# Side chains at the interface of a nanobody and an ACT domain protein

The target, an ACT domain-containing protein from Bacillota: MVQQLSVFLQNKPGKLAALTRALAEGGIDIRALSIADTTDFGILRLLVSDTAKAKAILDAGNYAAGITGVTVVAVPDVPGGLARVLTLLADGGVDIEYMYSLIGRGEDRAYMVFRVSDEARLLALLEQDGLSTIADAQLGIR

The starting nanobody: QVQLQESGGGLVQAGGSLRLSCAASGNTRGTPVMGWYRQAPGKEREFVAAILSGGITLYADSVKGRFTISRDNAKNTVYLQMNSLKPEDTAVYYCASVLNKYWGQGTQVTVSS

Computed backbone of the complex, before any changes:
């Protein structure tokens, strides 16, 4: 599994900008980002170049943050590539809790982040269909 | 699609404790963010605590240090441990699947002085 930072954000203007600036000042590069907003708070999900250092920066800023395991899948970057993967998971009974894409990508691959209910089944289905997962080191993540 | 059922409410003296439970059933794959809210008579419903499927938590300032939210993903159940209860904590407590905006029926908590 790849390490994701999960962060609660206050619903106030400029909070995301301040967070990303704090990470940049600490030399942290953001590889993937997703935001879900609610009435009372936002939920920020990050893949970063140095997870432990980023966690320390967020802790020092009094953010409610933690580390969550996720799976990164290399999806063929062609029409229907994502649909094929989603169909494989649906047919195999794997529920997707959430997903998002990486910032940037390989030449002919889109990298998609998945949080699923059954990671072992996800990995088995991907292997059966000849699809690859991507490790932290391959994404330049420590 | 998700059904939420709270339990554990009741009467308790100030300084006491209660543990609320919320059982989720139905299509539970859409519960990455679970939370507790409360509504006192004549007041707006207010946020109490939230928990992600990965276990990271957030608390309202009024309950931080006294309340603990937790979840058991295998049982599809969320808990709220409420310690050092105050009369101001008296309310109907609602469990929520926050992103999907599903709510339970609520459980009454009454804290006597």
């Amino acid at each position: 599994m790849v390490q994701q930072l999960s962060v609660f954000l206050q619903n106030k203007p400029g909070k995301l900008a301040a967070l990303t600036r704090a990470l940049a000042e600490g030399g942290i590069d953001i590889r993937a980002l997703s935001i879900a907003d609610t009435t009372d708070f936002g939920i920020l999900r990050l893949l970063v170049s140095d997870t432990a250092k980023a966690k320390a920066i967020l802790d020092a800023g009094n953010y409610a943050a933690g580390i969550t395991g996720v799976t990164v899948v290399a999806v063929p970057d062609v029409p229907g590539g994502l649909a094929r993967v989603l169909t494989l998971l649906a047919d195999g009974g794997v529920d997707i809790e959430y997903m998002y894409s990486l910032i940037g990508r390989g030449e002919d691959r889109a990298y998609m982040v998945f949080r699923v209910s059954d990671e072992a089944r996800l990995l088995a289905l991907l292997e059966q269909d000849g699809l690859s997962t991507i490790a932290d080191a391959q994404l330049g993540i420590r | 699609q998700v059904q939420l059922q709270e339990s554990g409410g009741g009467l308790v003296q100030a300084g006491g404790s209660l543990r609320l439970s919320c059982a989720a059933s139905g299509n539970t794959r859409g519960t990455p963010v679970m939370g507790w809210y409360r509504q006192a008579p004549g007041k707006e419903r207010e946020f109490v605590a939230a928990i992600l499927s990965g276990g990271i938590t957030l608390y309202a300032d009024s309950v931080k240090g006294r309340f603990t939210i937790s979840r058991d993903n295998a049982k599809n159940t969320v808990y709220l441990q409420m310690n050092s209860l105050k009369p101001e904590d008296t309310a109907v407590y609602y469990c929520a699947s926050v992103l999907n905006k599903y709510w339970g029926q609520g459980t009454q908590v009454t804290v006597s002085s």

The site centres on the target's Phe8, Phe41 and Ile43, a hydrophobic patch bordered by acidic Asp40, Asp95 and Glu97. The nanobody meets it with its three binding loops (CDR1 to CDR3) and framework residues Tyr37 and Phe47. Numbering is sequential along each chain, with no antibody scheme.

All structures and binding outcomes here are computer predictions, not measurements. Each variant is built from and compared with the incumbent, the best design so far, and every swap is in the nanobody.

## CDR2 and the hydrophobic patch

What does tryptophan in place of Ile56 do to the predicted strength of the complex? It weakens it greatly. Ile56 lies against the target's Phe8, Ala65 and Gly66, whereas the variant cannot be placed reliably on the target. The double ring is probably too bulky here.

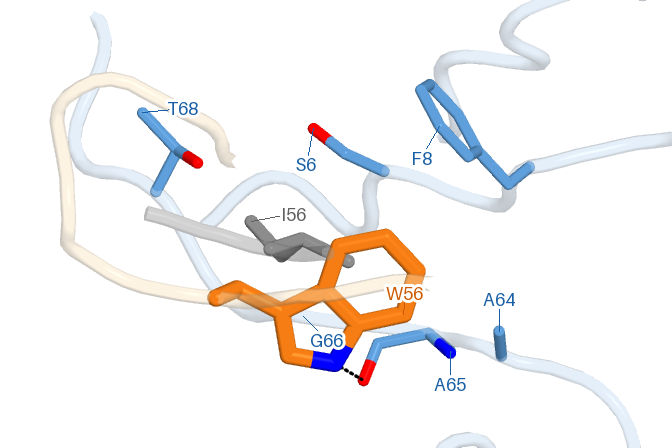
Tryptophan in place of Ile56 near the target's Phe8, Ala65 and Gly66, with the old side chain gray, the new one orange and target residues blue. In every panel, a dashed line is a polar contact in that particular model; the text goes by what most predictions agree on, which may be fewer bonds.

Does proline in place of Leu58 make a better binder? No, the prediction is for a much worse one. Leu58 touches both Phe8 and Phe41 of the target, and with proline no dependable binding arrangement emerges. Proline has less reach and no backbone NH, so both packing and strand shape may suffer.

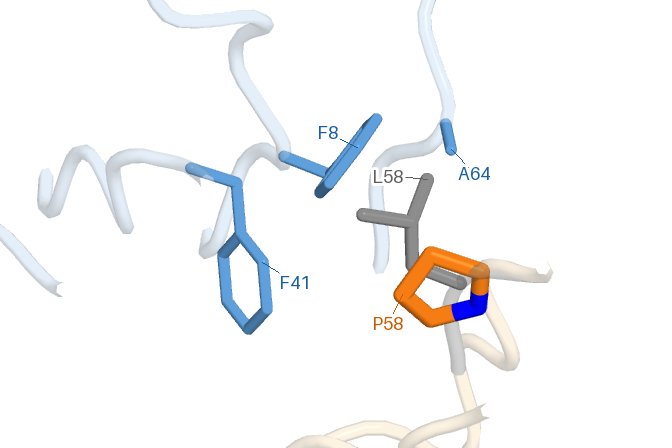
Proline in place of Leu58, with the target's Phe8, Phe41 and Ala64.

Does predicted binding fall with leucine in place of Ile56? No, it rises, and this variant becomes the incumbent. Leucine keeps the target's Phe8 and Ala65 while trading Gly66 for Ser6 and Ala64. It matches isoleucine in size but branches farther from the backbone, which seems to fit this surface better.

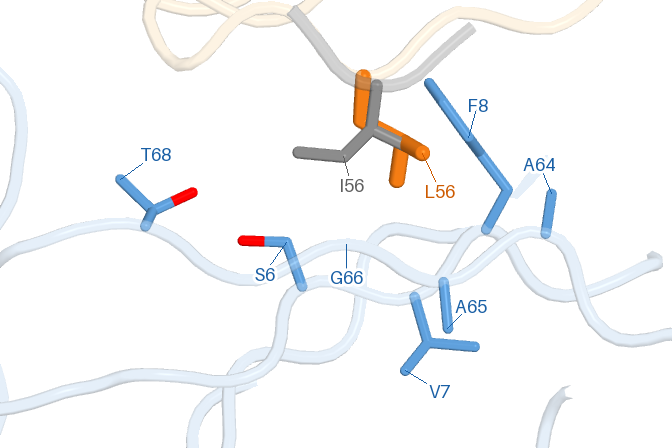
Leucine in place of Ile56, with the target's Ser6, Phe8, Ala64, Ala65 and Gly66.

## CDR1 and the charged border

Is histidine in place of Arg29 expected to help binding, hinder it, or neither? Neither, really, so the incumbent stays. Arginine rests against the target's Asp95, which the shorter histidine only grazes. That contact appears to count for little in this design.

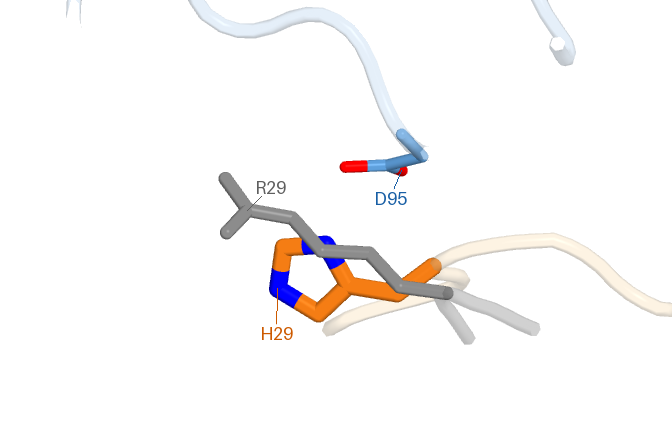
Histidine in place of Arg29, with the target's Asp95.

How does glutamate in place of Pro32 affect the modelled strength of the complex? It strengthens it, and the swap is kept. Proline only brushes the target's Arg45, Glu97 and Tyr98. Glutamate settles against the latter two and forms a salt bridge with Arg45, a pairing of opposite charges that plausibly explains the gain.

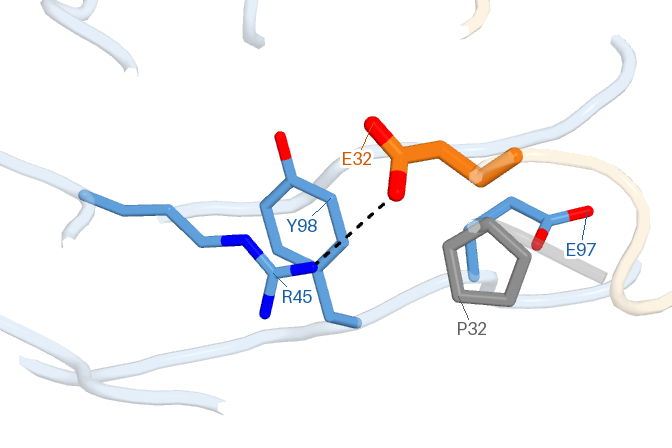
Glutamate in place of Pro32, with the target's Arg45, Glu97 and Tyr98.

## Across the loops

Is the binder better with tryptophan in place of Arg29 and phenylalanine in place of both Val33 and Leu52? No, it is predicted to be far worse. In the incumbent, Arg29 meets the target's Asp95 and Ile96 backbone, Val33 its Phe41 and Ile43, and Leu52 its Phe8 and Ile43. The variant finds no convincing fit. Crowding by the new rings is plausible, though no single swap can be blamed.

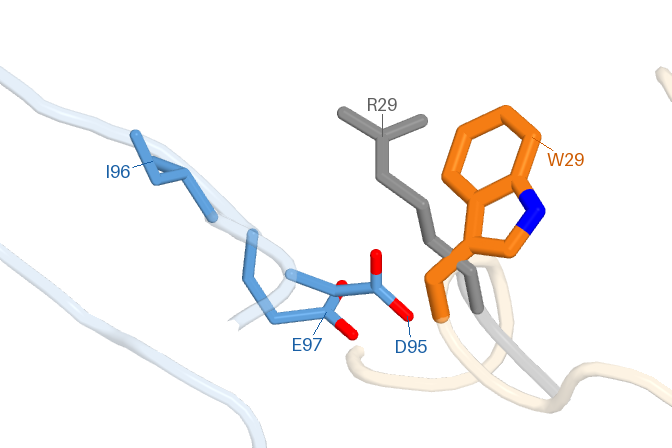
Tryptophan in place of Arg29, laid onto the earlier pose, with the target's Asp95, Ile96 and Glu97.

Does computed binding drop with glutamate in place of Ser53, serine in place of Gly54 and glutamine in place of Val98? No, it goes up, and all three enter the incumbent. Ser53 by this stage hydrogen-bonds to the target's Arg115; glutamate makes that a salt bridge and adds a hydrogen bond to Thr68. Position 54 goes from skimming the target's Arg115 to resting on Gly66, and position 98, in CDR3, moves from its Thr38 to Glu97.

The whole nanobody shifts, giving up some packing at its positions 32, 52 and 56 while its Asn27 and Thr28 reach the target's Ser117. Credit belongs to the swaps as a group.

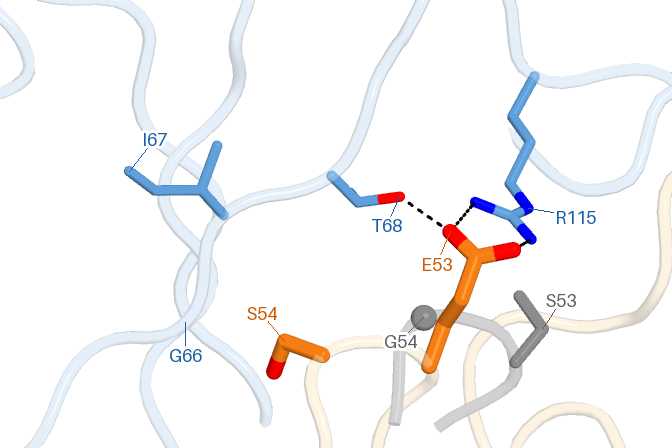
Glutamate in place of Ser53 and serine in place of Gly54, with the target's Gly66, Thr68 and Arg115.

What is the verdict on glutamine in place of Glu53, asparagine in place of Thr57 and methionine in place of Asn100? They are predicted to be a major hindrance. Neutral Gln53 still hydrogen-bonds to the target's Arg115 but loses the salt bridge and the Thr68 bond. Position 57 stays marginal. Met100 gains packing against the target's Thr38 and Phe41, while the nanobody's Asn27 and Thr28 leave Ser117. The lost charge is a reasonable suspect, but it is not tested alone.

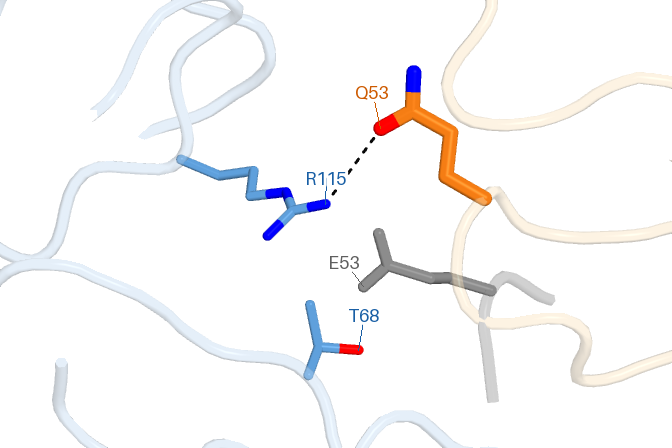
Glutamine in place of Glu53, with the target's Thr68 and Arg115.

## CDR1 beside the target's Ser117

What does isoleucine in place of Arg29 do to the complex? It is expected to weaken it severely. In the shifted pose, arginine forms a salt bridge with the target's Glu119, hydrogen-bonds to the backbones of Gly69 and Ser117, and lies along Arg115 despite their like charges. Isoleucine keeps only a contact with Ser117, and the nanobody's Thr28 and Gly30 lose their hydrogen bonds too. A position that earlier tolerated histidine now seems to anchor the loop.

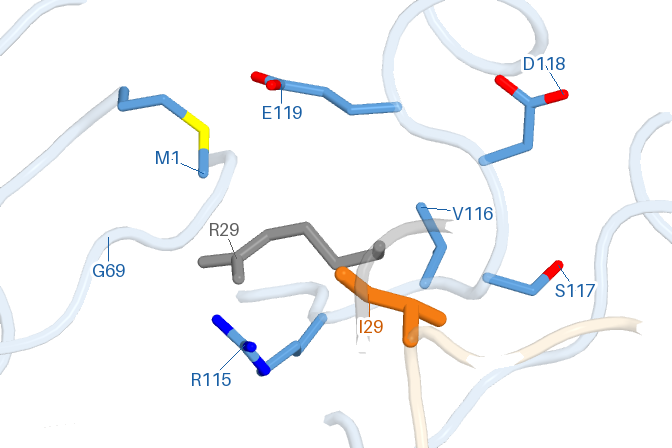
Isoleucine in place of Arg29, with the target's Gly69, Arg115, Ser117 and Glu119.

## The hydrophobic patch and its neighbours

Does valine in place of Ala50 improve the binder? No, predicted binding is about the same, and alanine stays. Both of these CDR2 residues touch the target's Phe8 and Phe41. There seems to be room for valine's extra methyl groups, but little to gain from them.

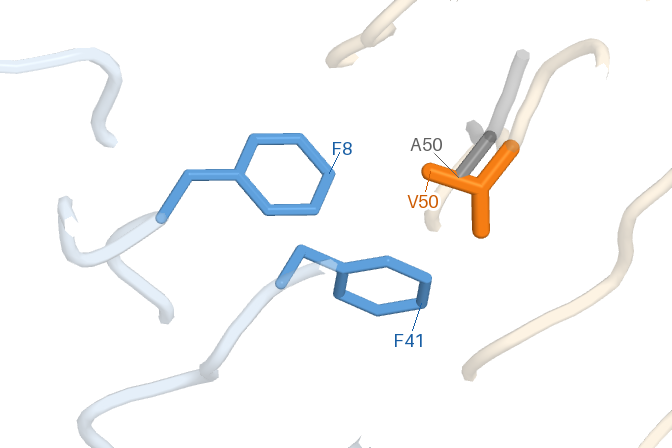
Valine in place of Ala50, with the target's Phe8 and Phe41.

Does modelled binding decline with isoleucine in place of each of Thr28, Thr31 and Leu52? Yes, steeply. Position 28 loses its hydrogen bonds to the target's Ser117 backbone, position 31 remains peripheral, and position 52 keeps the target's Phe8 but loses Ser6. The nanobody's Arg29 also lets go of the target's Gly69. CDR1 appears unseated, though the responsible swap is uncertain.

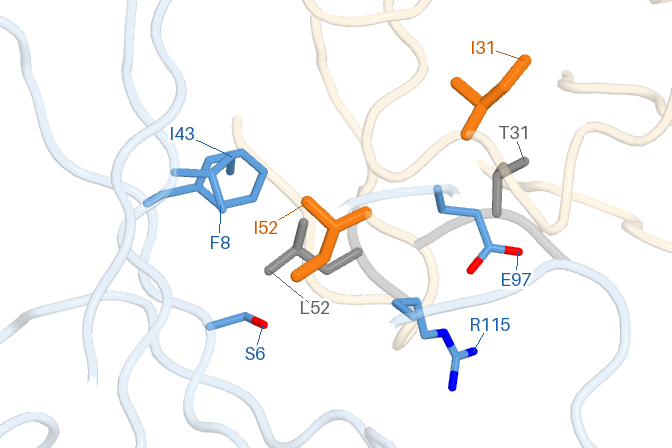
Isoleucine in place of Leu52 and Thr31, with the target's Ser6, Phe8, Glu97 and Arg115.

Do tryptophan in place of Glu53, valine in place of Ser54 and phenylalanine in place of Leu56 help or hinder? The prediction makes them a severe hindrance. The original residues bond to the target's Thr68 and Arg115 and cover its Gly66, Phe8, Ala64 and Ala65, while the variant has no trustworthy placement. Lost charge and added bulk could both contribute.

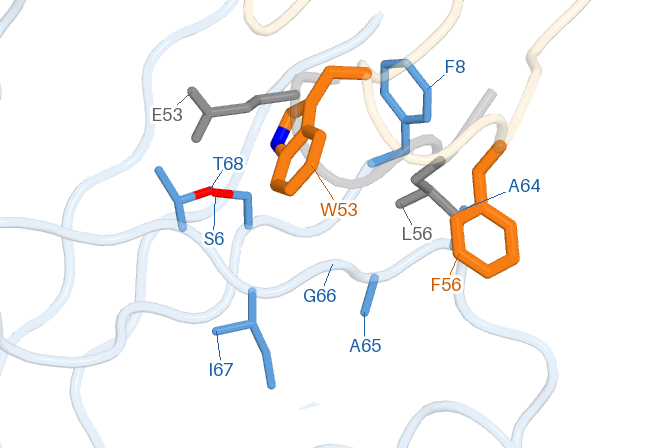
Phenylalanine in place of Leu56 and tryptophan in place of Glu53, with the target's Phe8, Ala64, Ala65 and Thr68.

## The polar contacts of CDR1

What happens to the complex with serine in place of Arg29, asparagine in place of Glu32 and valine in place of Gln98? It is computed to be far weaker. Ser29 trades arginine's network for a contact with the target's Asp95. Asn32 loses the salt bridge to the target's Arg45 and hydrogen bonds to Ser6, Glu97 and Tyr98. Val98 returns from the target's Glu97 to Thr38, and the pose shifts. Removing both charges probably loosens CDR1.

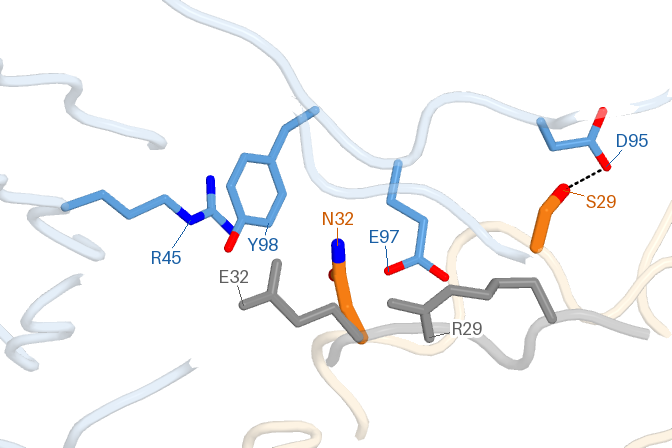
Serine in place of Arg29 and asparagine in place of Glu32, with the old binder laid onto the new pose beside the target's Arg45, Asp95, Glu97 and Tyr98.

Does serine in place of Arg29, on its own, make a better binder? No, a much worse one is predicted, so this swap alone suffices for a large loss. Serine touches the target's Asp95 and Ser117, but the Glu119 salt bridge and the bonds from the nanobody's Thr28 and Gly30 vanish. Since polar serine and nonpolar isoleucine both fare badly, arginine's reach and charge probably matter.

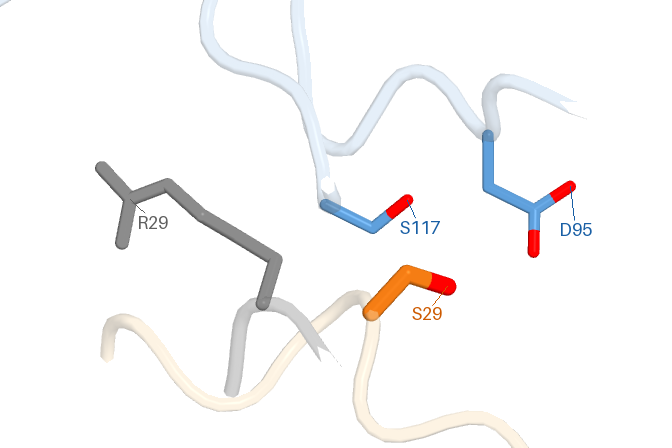
Serine in place of Arg29, with the old binder laid onto the new pose beside the target's Asp95 and Ser117.

## The end of CDR2

Does predicted binding go down with proline in place of Leu58 in the present incumbent? Yes, sharply. Leucine spans the target's Phe8, Gln10 and Phe41, while proline retains only Phe8. The nanobody's distant Thr28 and Arg29 also lose hydrogen bonds, suggesting that this packing steadies the whole interface.

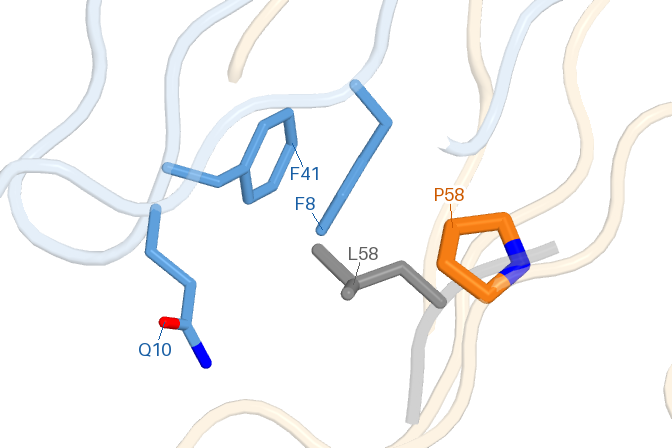
Proline in place of Leu58, with the target's Phe8, Gln10 and Phe41.

## What the target wants

The best design overall carries Glu32, Glu53, Ser54, Leu56 and Gln98. It has a confidently modelled interface and is predicted to bind far better than the starting nanobody.

Its sequence: QVQLQESGGGLVQAGGSLRLSCAASGNTRGTEVMGWYRQAPGKEREFVAAILESGLTLYADSVKGRFTISRDNAKNTVYLQMNSLKPEDTAVYYCASQLNKYWGQGTQVTVSS

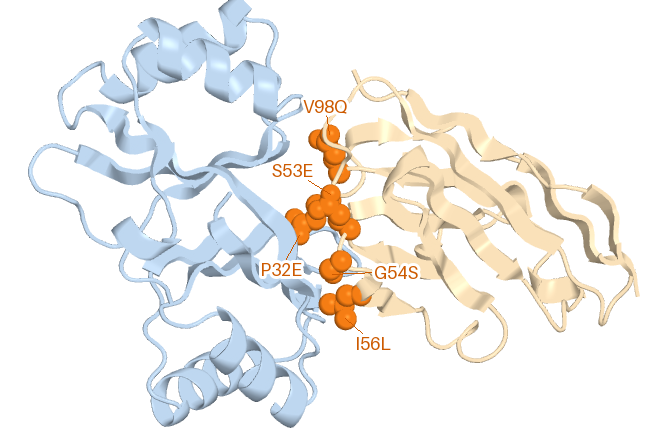
The whole final complex, with the target pale blue, the nanobody pale orange and side chains that differ from the start as orange spheres.

The predictions favor a hydrophobic centre with matched charges around it. The nanobody's Val33, Phe47, Ala50, Leu52, Leu56, Leu58 and Leu99 cover the patch around the target's Phe8, Phe41 and Ile43. Leucine is preferred at 56, and alanine or valine serves at 50.

At the border, they favor the nanobody's Glu32 facing the target's Arg45, and Arg29 reaching Glu119 while Thr28 bonds to Ser117. The nanobody's Glu53, paired with the target's Arg115, is supported only together with Ser54 and Gln98.

They argue against proline at 58, tryptophan at 56, several aromatic additions at once, and removing the charges that hold the border, most clearly Arg29 once the pose relies on it.